Designing a minibinder for a DUF5678 domain-containing protein

The target, from Chroococcales: MESIEAQWNEEDPKIIQAAQRMLRVNKLTAEEEEKMKKIDLQRGKEEEYNFVTKQEYLFYKNLPELIKHYSGLYVWFEDEKVKDFDEDEVLLCGRVIRSDEVRARKVNAIYVNQVPTFN

The starting binder, 90 residues long: MSRRRDGYYVVVIDLDELEEEAERRKYSKSIRKLIRRLKRGGRYMSEDELEELLMAIIDIYPDRLYRKDLLREFDVVVTANGRLFIFIDV

Folding the sequences together gives this model.
Amino acid sequence: MESIEAQWNEEDPKIIQAAQRMLRVNKLTAEEEEKMKKIDLQRGKEEEYNFVTKQEYLFYKNLPELIKHYSGLYVWFEDEKVKDFDEDEVLLCGRVIRSDEVRARKVNAIYVNQVPTFN
Amino acid sequence: MSRRRDGYYVVVIDLDELEEEAERRKYSKSIRKLIRRLKRGGRYMSEDELEELLMAIIDIYPDRLYRKDLLREFDVVVTANGRLFIFIDV
């Protein structure tokens, strides 16, 4: 992993506006926002990567059980539980990213994968 | 591919295809490295990384994503199957 401690000193309104659209964050004072973005970004990258890597490991560890119940389906999988599923990846991802639970997270970390089929 | 849904518009990008197009068009090393990171499961993107990615998508797929779409509320999801979804409120 390359260094993620690049220095940012951007107060460009376009960047702030894009961040609000992407992260759906509430408006802060410009000074508070800038400091929090730098700290949260670095920690967020590490936490999200570790979270997703953990979920992928658990997904494959639990794959035999997942195949029994969800063969061929897309699943929102978290900590050994299927939180939602659908045969249509777009419909599933739309529900997941727009859910109150995910929108409330400080780090947007989700794991969605397709359960394989075996004949 | 882009599709309209109830309350949102969806843009779907295959990351393998995006990487190939970025390589063919000789995009910067930073954007090509980002695409590879997303494919490996590193789904977190900084504000600058997301902006650069979205601009590349607009350039490569001008019939799927437009600059005006970025003025609306949107969400981005990357899945383990190597697909990037952009959900744009309508």

The site centred on the target's E89 to R98 helix, which offered nonpolar V90, C93 and I97 between charged ends. It extended to a strand around V112 and a helix bearing K45. The binder met it mainly with strands and loops. All structures and effects below come from computer prediction, and real binding may differ.

1. Think of S46->Y + E49->Q + V77->M as a predicted downgrade to binding. V77 had rested against target I97 and I110, while S46 and E49 had no stable partners. The mutant could not be placed reliably, leaving the cause unclear, and the starting design remained the current lead.

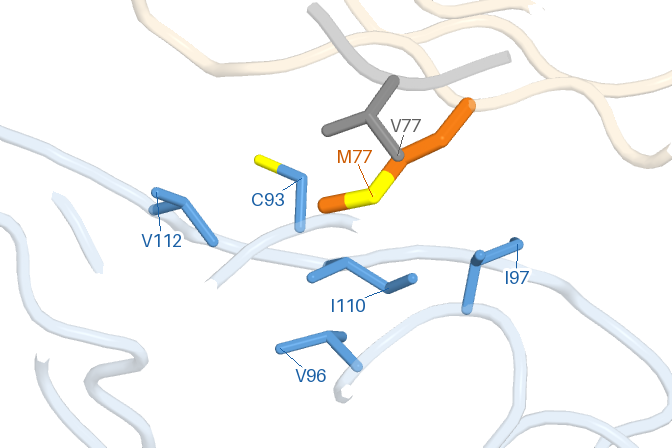
V77->M beside target C93, V96, I97, I110 and V112, with the old side chain gray, the new one orange and target residues blue. Each close-up shows one of several predicted models, with close polar atoms joined by dashes; some don't hold up in repeat predictions, and the text doesn't count them.

2. The A80->Q substitution greatly enhanced predicted affinity. Glutamine kept this loop's backbone hydrogen bond to target V112 and its contacts with Y111 and N113, and added packing against V112. The binder also shifted, its R43 leaving target V52 to hydrogen-bond with E48 and N108. The gain may have reflected both changes. This mutant became the current lead.

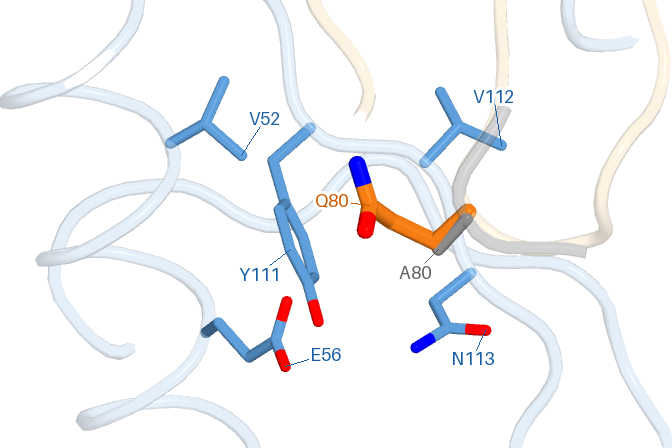
A80->Q with target V52, E56, Y111, V112 and N113.

3. The verdict on V77->M alone was much improved predicted binding. In the shifted pose, valine on the third strand touched target C93 and I97. Methionine also reached V96, I110 and V112, so its longer, flexible side chain probably filled this hydrophobic patch better. The replacement was carried forward.

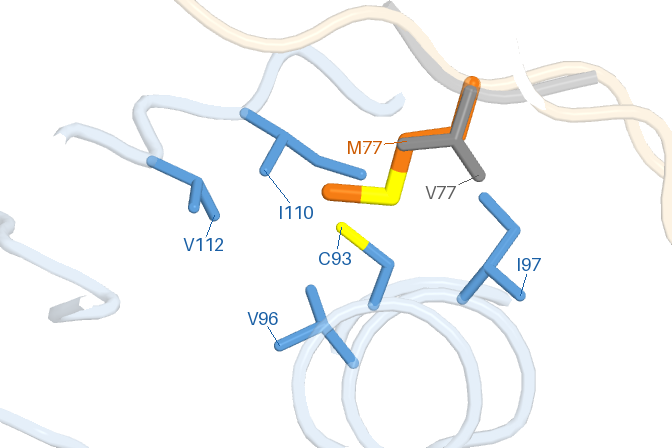
V77->M among target C93, V96, I97, I110 and V112.

4. K33->D + M45->R + T79->S amounted to a large downgrade in modelled binding. Position 33 stayed out of contact, and serine kept threonine's hydrogen bond to target E89 with less packing. The new loop arginine, however, lay against target R43 and K45. Charge repulsion was a plausible but untested cause, and the current lead stood.

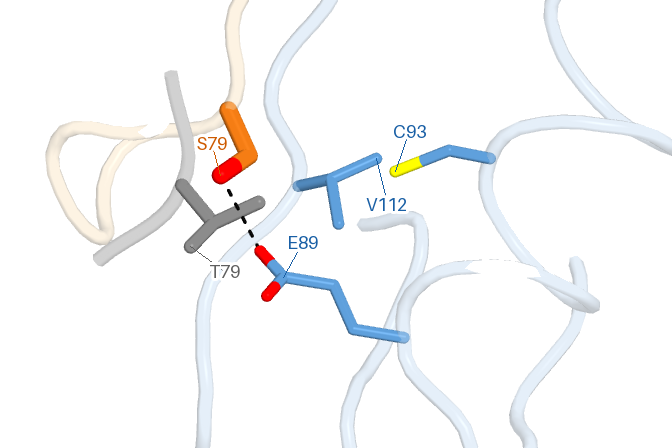
T79->S with target E89, C93 and V112.

5. The D6->I + E49->K + D75->I combination sharply reduced predicted affinity, and no reliable complex emerged. D6 had only grazed target R98, but E49 had formed a salt bridge with target K45, and D75 with target R103. Removing acids that faced basic residues may have been the cost. None of the replacements was kept.

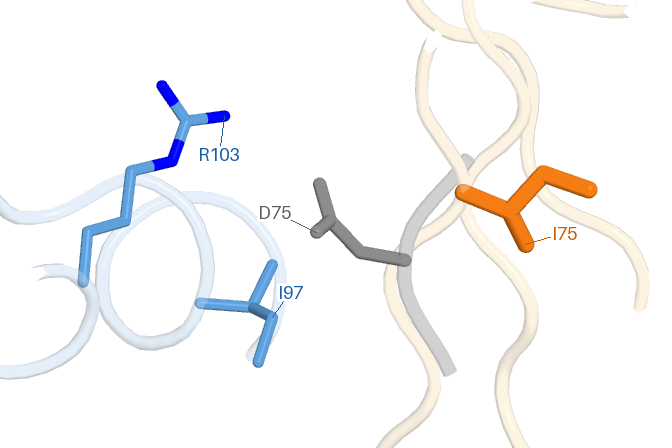
D75->I, overlaid on the earlier pose, with target I97 and R103.

6. For D6->L + R40->K + R83->K, the computed verdict was greatly reduced binding, again without a dependable pose. D6 and R40 had been marginal at the interface, whereas R83, on the fourth strand, had paired with target E89. Lysine preserves charge but offers different hydrogen-bond geometry, which might have mattered. The current lead was unchanged.

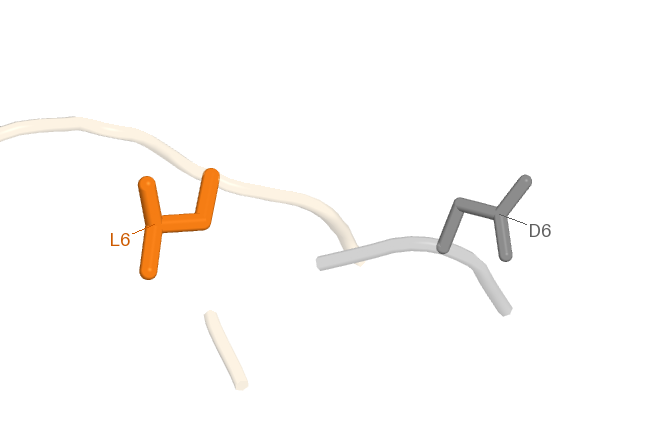
D6->L, overlaid on the earlier pose, with no target residue near enough to draw.

7. Think of K33->D alone as neutral for predicted binding. Neither side chain on the binder's second helix engaged the target steadily, so this charge reversal probably did not account for mutant 4 by itself. It was not adopted.

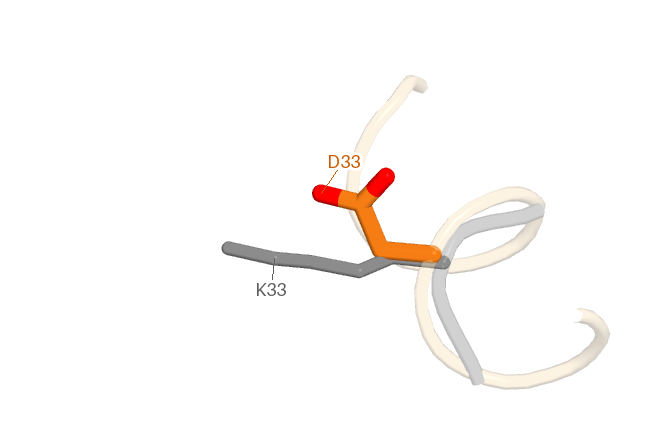
K33->D, with no target residue close enough to show.

8. The R43->L + T79->S + N81->T combination enhanced predicted affinity. Leucine gave up arginine's hydrogen bonds to target N108 but kept the backbone bond to E48. S79 and T81 both retained hydrogen bonds to target E89, and T81 added packing against Y74, E89 and N113. That snugger loop may have helped, although no replacement was isolated. All three entered the current lead.

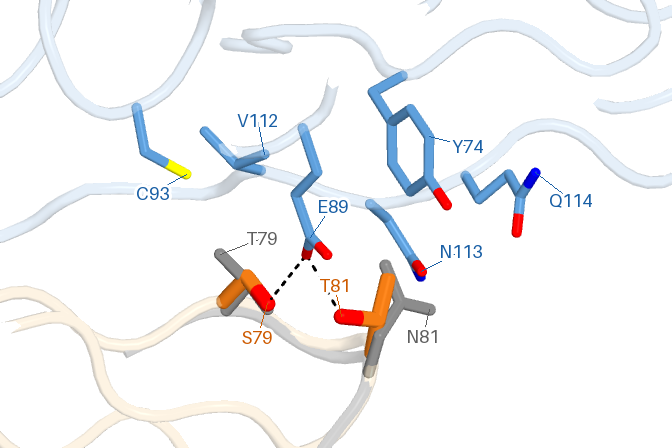
N81->T and T79->S with target Y74, E89, C93, V112, N113 and Q114.

9. The verdict on the reversal M77->V was essentially unchanged predicted binding. Valine lost target V96, I110 and V112, while binder F87 regained target V90. Given mutant 3, methionine's advantage apparently depended on its neighbours, and the remodelled loop may have made it dispensable. M77 stayed.

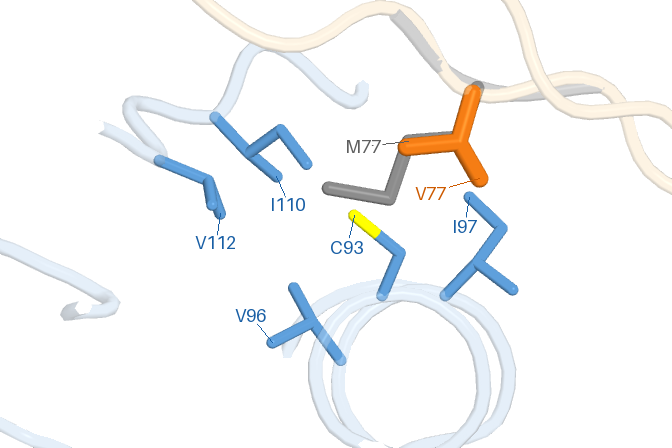
M77->V among target C93, V96, I97, I110 and V112.

10. R83->H + F85->R + F87->W was a major predicted downgrade and yielded no trustworthy pose. On the fourth strand, R83 had paired with target E89, F85 had covered E89, V90 and C93, and F87 had covered C93, G94 and I97. A weakened charge pair, a charge on nonpolar surface or an oversized ring could each have contributed. The mutant was dropped.

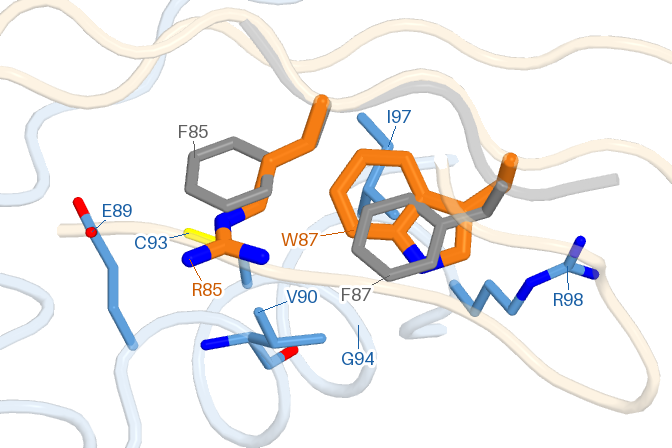
F87->W and F85->R, overlaid on the earlier pose, with target E89, V90, C93, G94, I97 and R98.

11. The R37->K + D75->I + F87->Y combination strongly reduced modelled affinity. Lysine only brushed target K45, which arginine had leaned against, and tyrosine kept phenylalanine's packing. Isoleucine still touched target I97 but lost aspartate's salt bridges to R98 and R103. As in mutant 5, losing this acid was a likely cause, and the current lead stood.

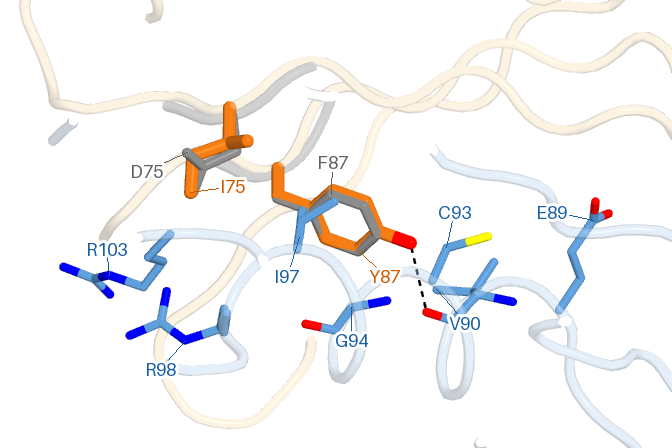
F87->Y and D75->I with target E89, V90, C93, G94, I97, R98 and R103.

12. The predicted verdict on F87->Y alone was little change in binding. The ring still covered target C93, G94 and I97, and tyrosine added hydrogen bonds to the backbone of V90 and G94, while binder M77 lost target V96. This pointed suspicion in mutant 11 toward the other replacements. F87 was retained.

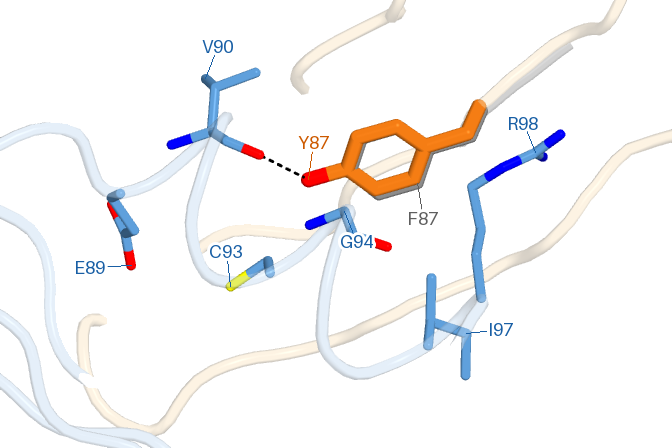
F87->Y with target E89, V90, C93, G94, I97 and R98.

13. Think of Y8->D + G41->K + Y44->H as a downgrade to expected binding. D8 formed a salt bridge with target R98, and K41 with target E56. Histidine kept the loop's backbone bond to target E48 but lost tyrosine's packing against L41, G44, K45, E48 and V107. Binder R5 also left target D88 and L91. These losses apparently outweighed the new charge pairs, and the mutant was set aside.

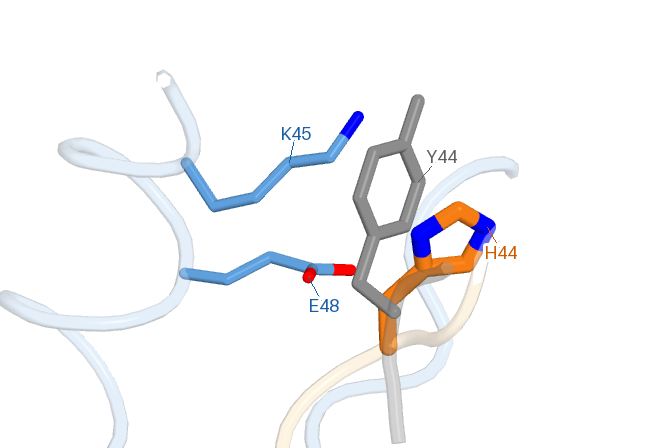
Y44->H with target K45 and E48, the old binder overlaid on the new pose.

14. The E49->D substitution was about neutral for predicted affinity. The shorter acid, on the third helix, no longer reached target K45, suggesting that this salt bridge contributed little. The current lead kept E49.

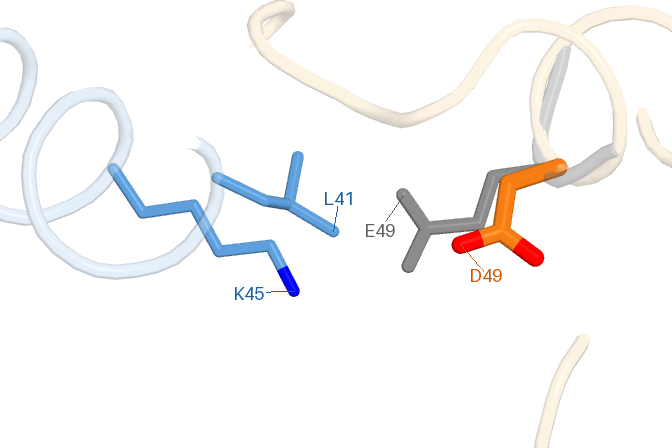
E49->D with target L41 and K45.

15. The verdict on V10->M was greatly reduced predicted binding. Both side chains touched target V90 from the second strand, and binder R5 lost its salt bridge to target D88. The contacts did not explain so large a drop, though compact, branched valine may have suited the strand better. V10 stayed.

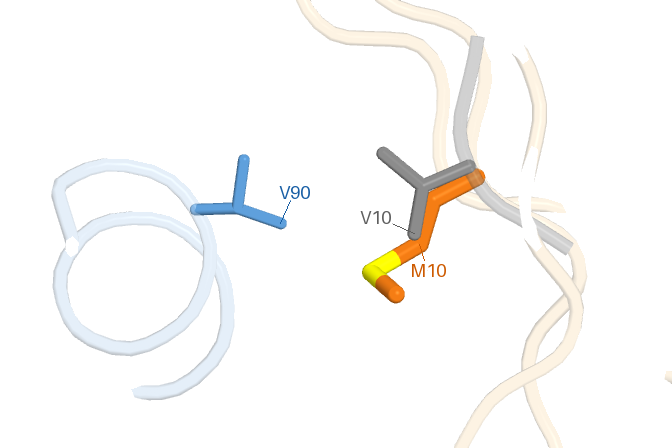
V10->M beside target V90.

16. L43->I was a neutral replacement for modelled binding. This loop position bonded to target E48 through its backbone, which either side chain could presumably support. Leucine was kept.

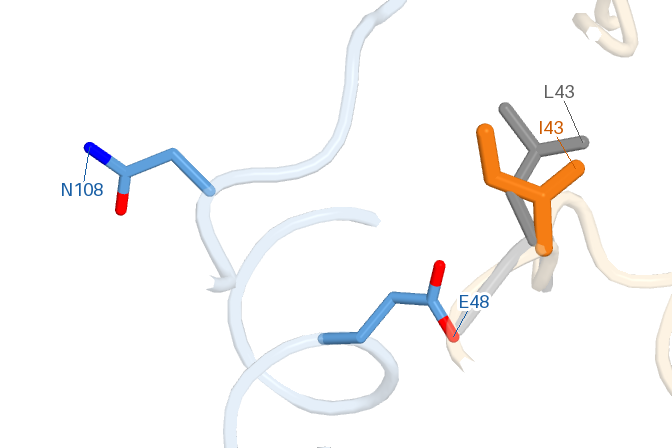
L43->I with target E48 and N108.

17. The Y8->F substitution left predicted affinity about the same. Either ring on the second strand lay against target R98, so the hydroxyl appeared unnecessary. The current lead did not change.

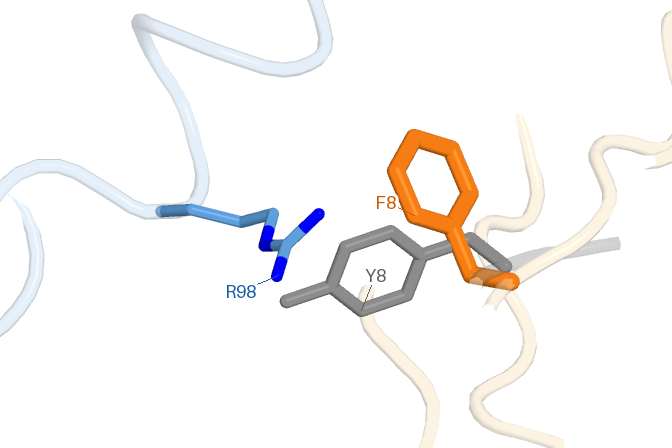
Y8->F beside target R98.

The best design was mutant 8, carrying R43->L + V77->M + T79->S + A80->Q + N81->T. It had a confidently modelled interface and was predicted to bind far better than the start.

Its sequence: MSRRRDGYYVVVIDLDELEEEAERRKYSKSIRKLIRRLKRGGLYMSEDELEELLMAIIDIYPDRLYRKDLLREFDVMVSQTGRLFIFIDV

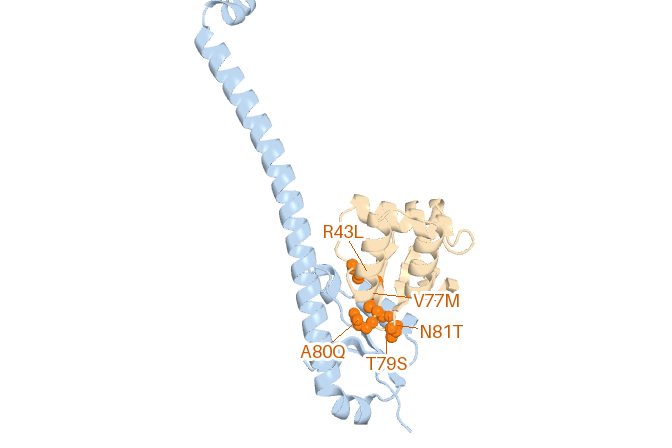
The final complex, with the target pale blue, the binder pale orange and side chains changed from the start as orange spheres.

The predictions favored nonpolar cover for the target helix from V90 to I97: valine at binder position 10, phenylalanine at 85, phenylalanine or tyrosine at 87, and methionine at 77, where valine sufficed in the final setting. Beside the target's V112 strand they favored glutamine at 80, the clearest single gain along with M77, flanked by small hydroxyl side chains at 79 and 81 that bonded to target E89.

Around that core, the best models matched charges, with binder D75 facing target R98 and R103, and binder R83 facing target E89. They also kept binder Y44 against the target's K45 helix. The predictions argued directly against methionine at binder position 10. With less certainty, because the replacements came in groups, they disfavored removing the acid at 75, shrinking the ring at 44, putting arginine at 45, or overhauling positions 83, 85 and 87 together.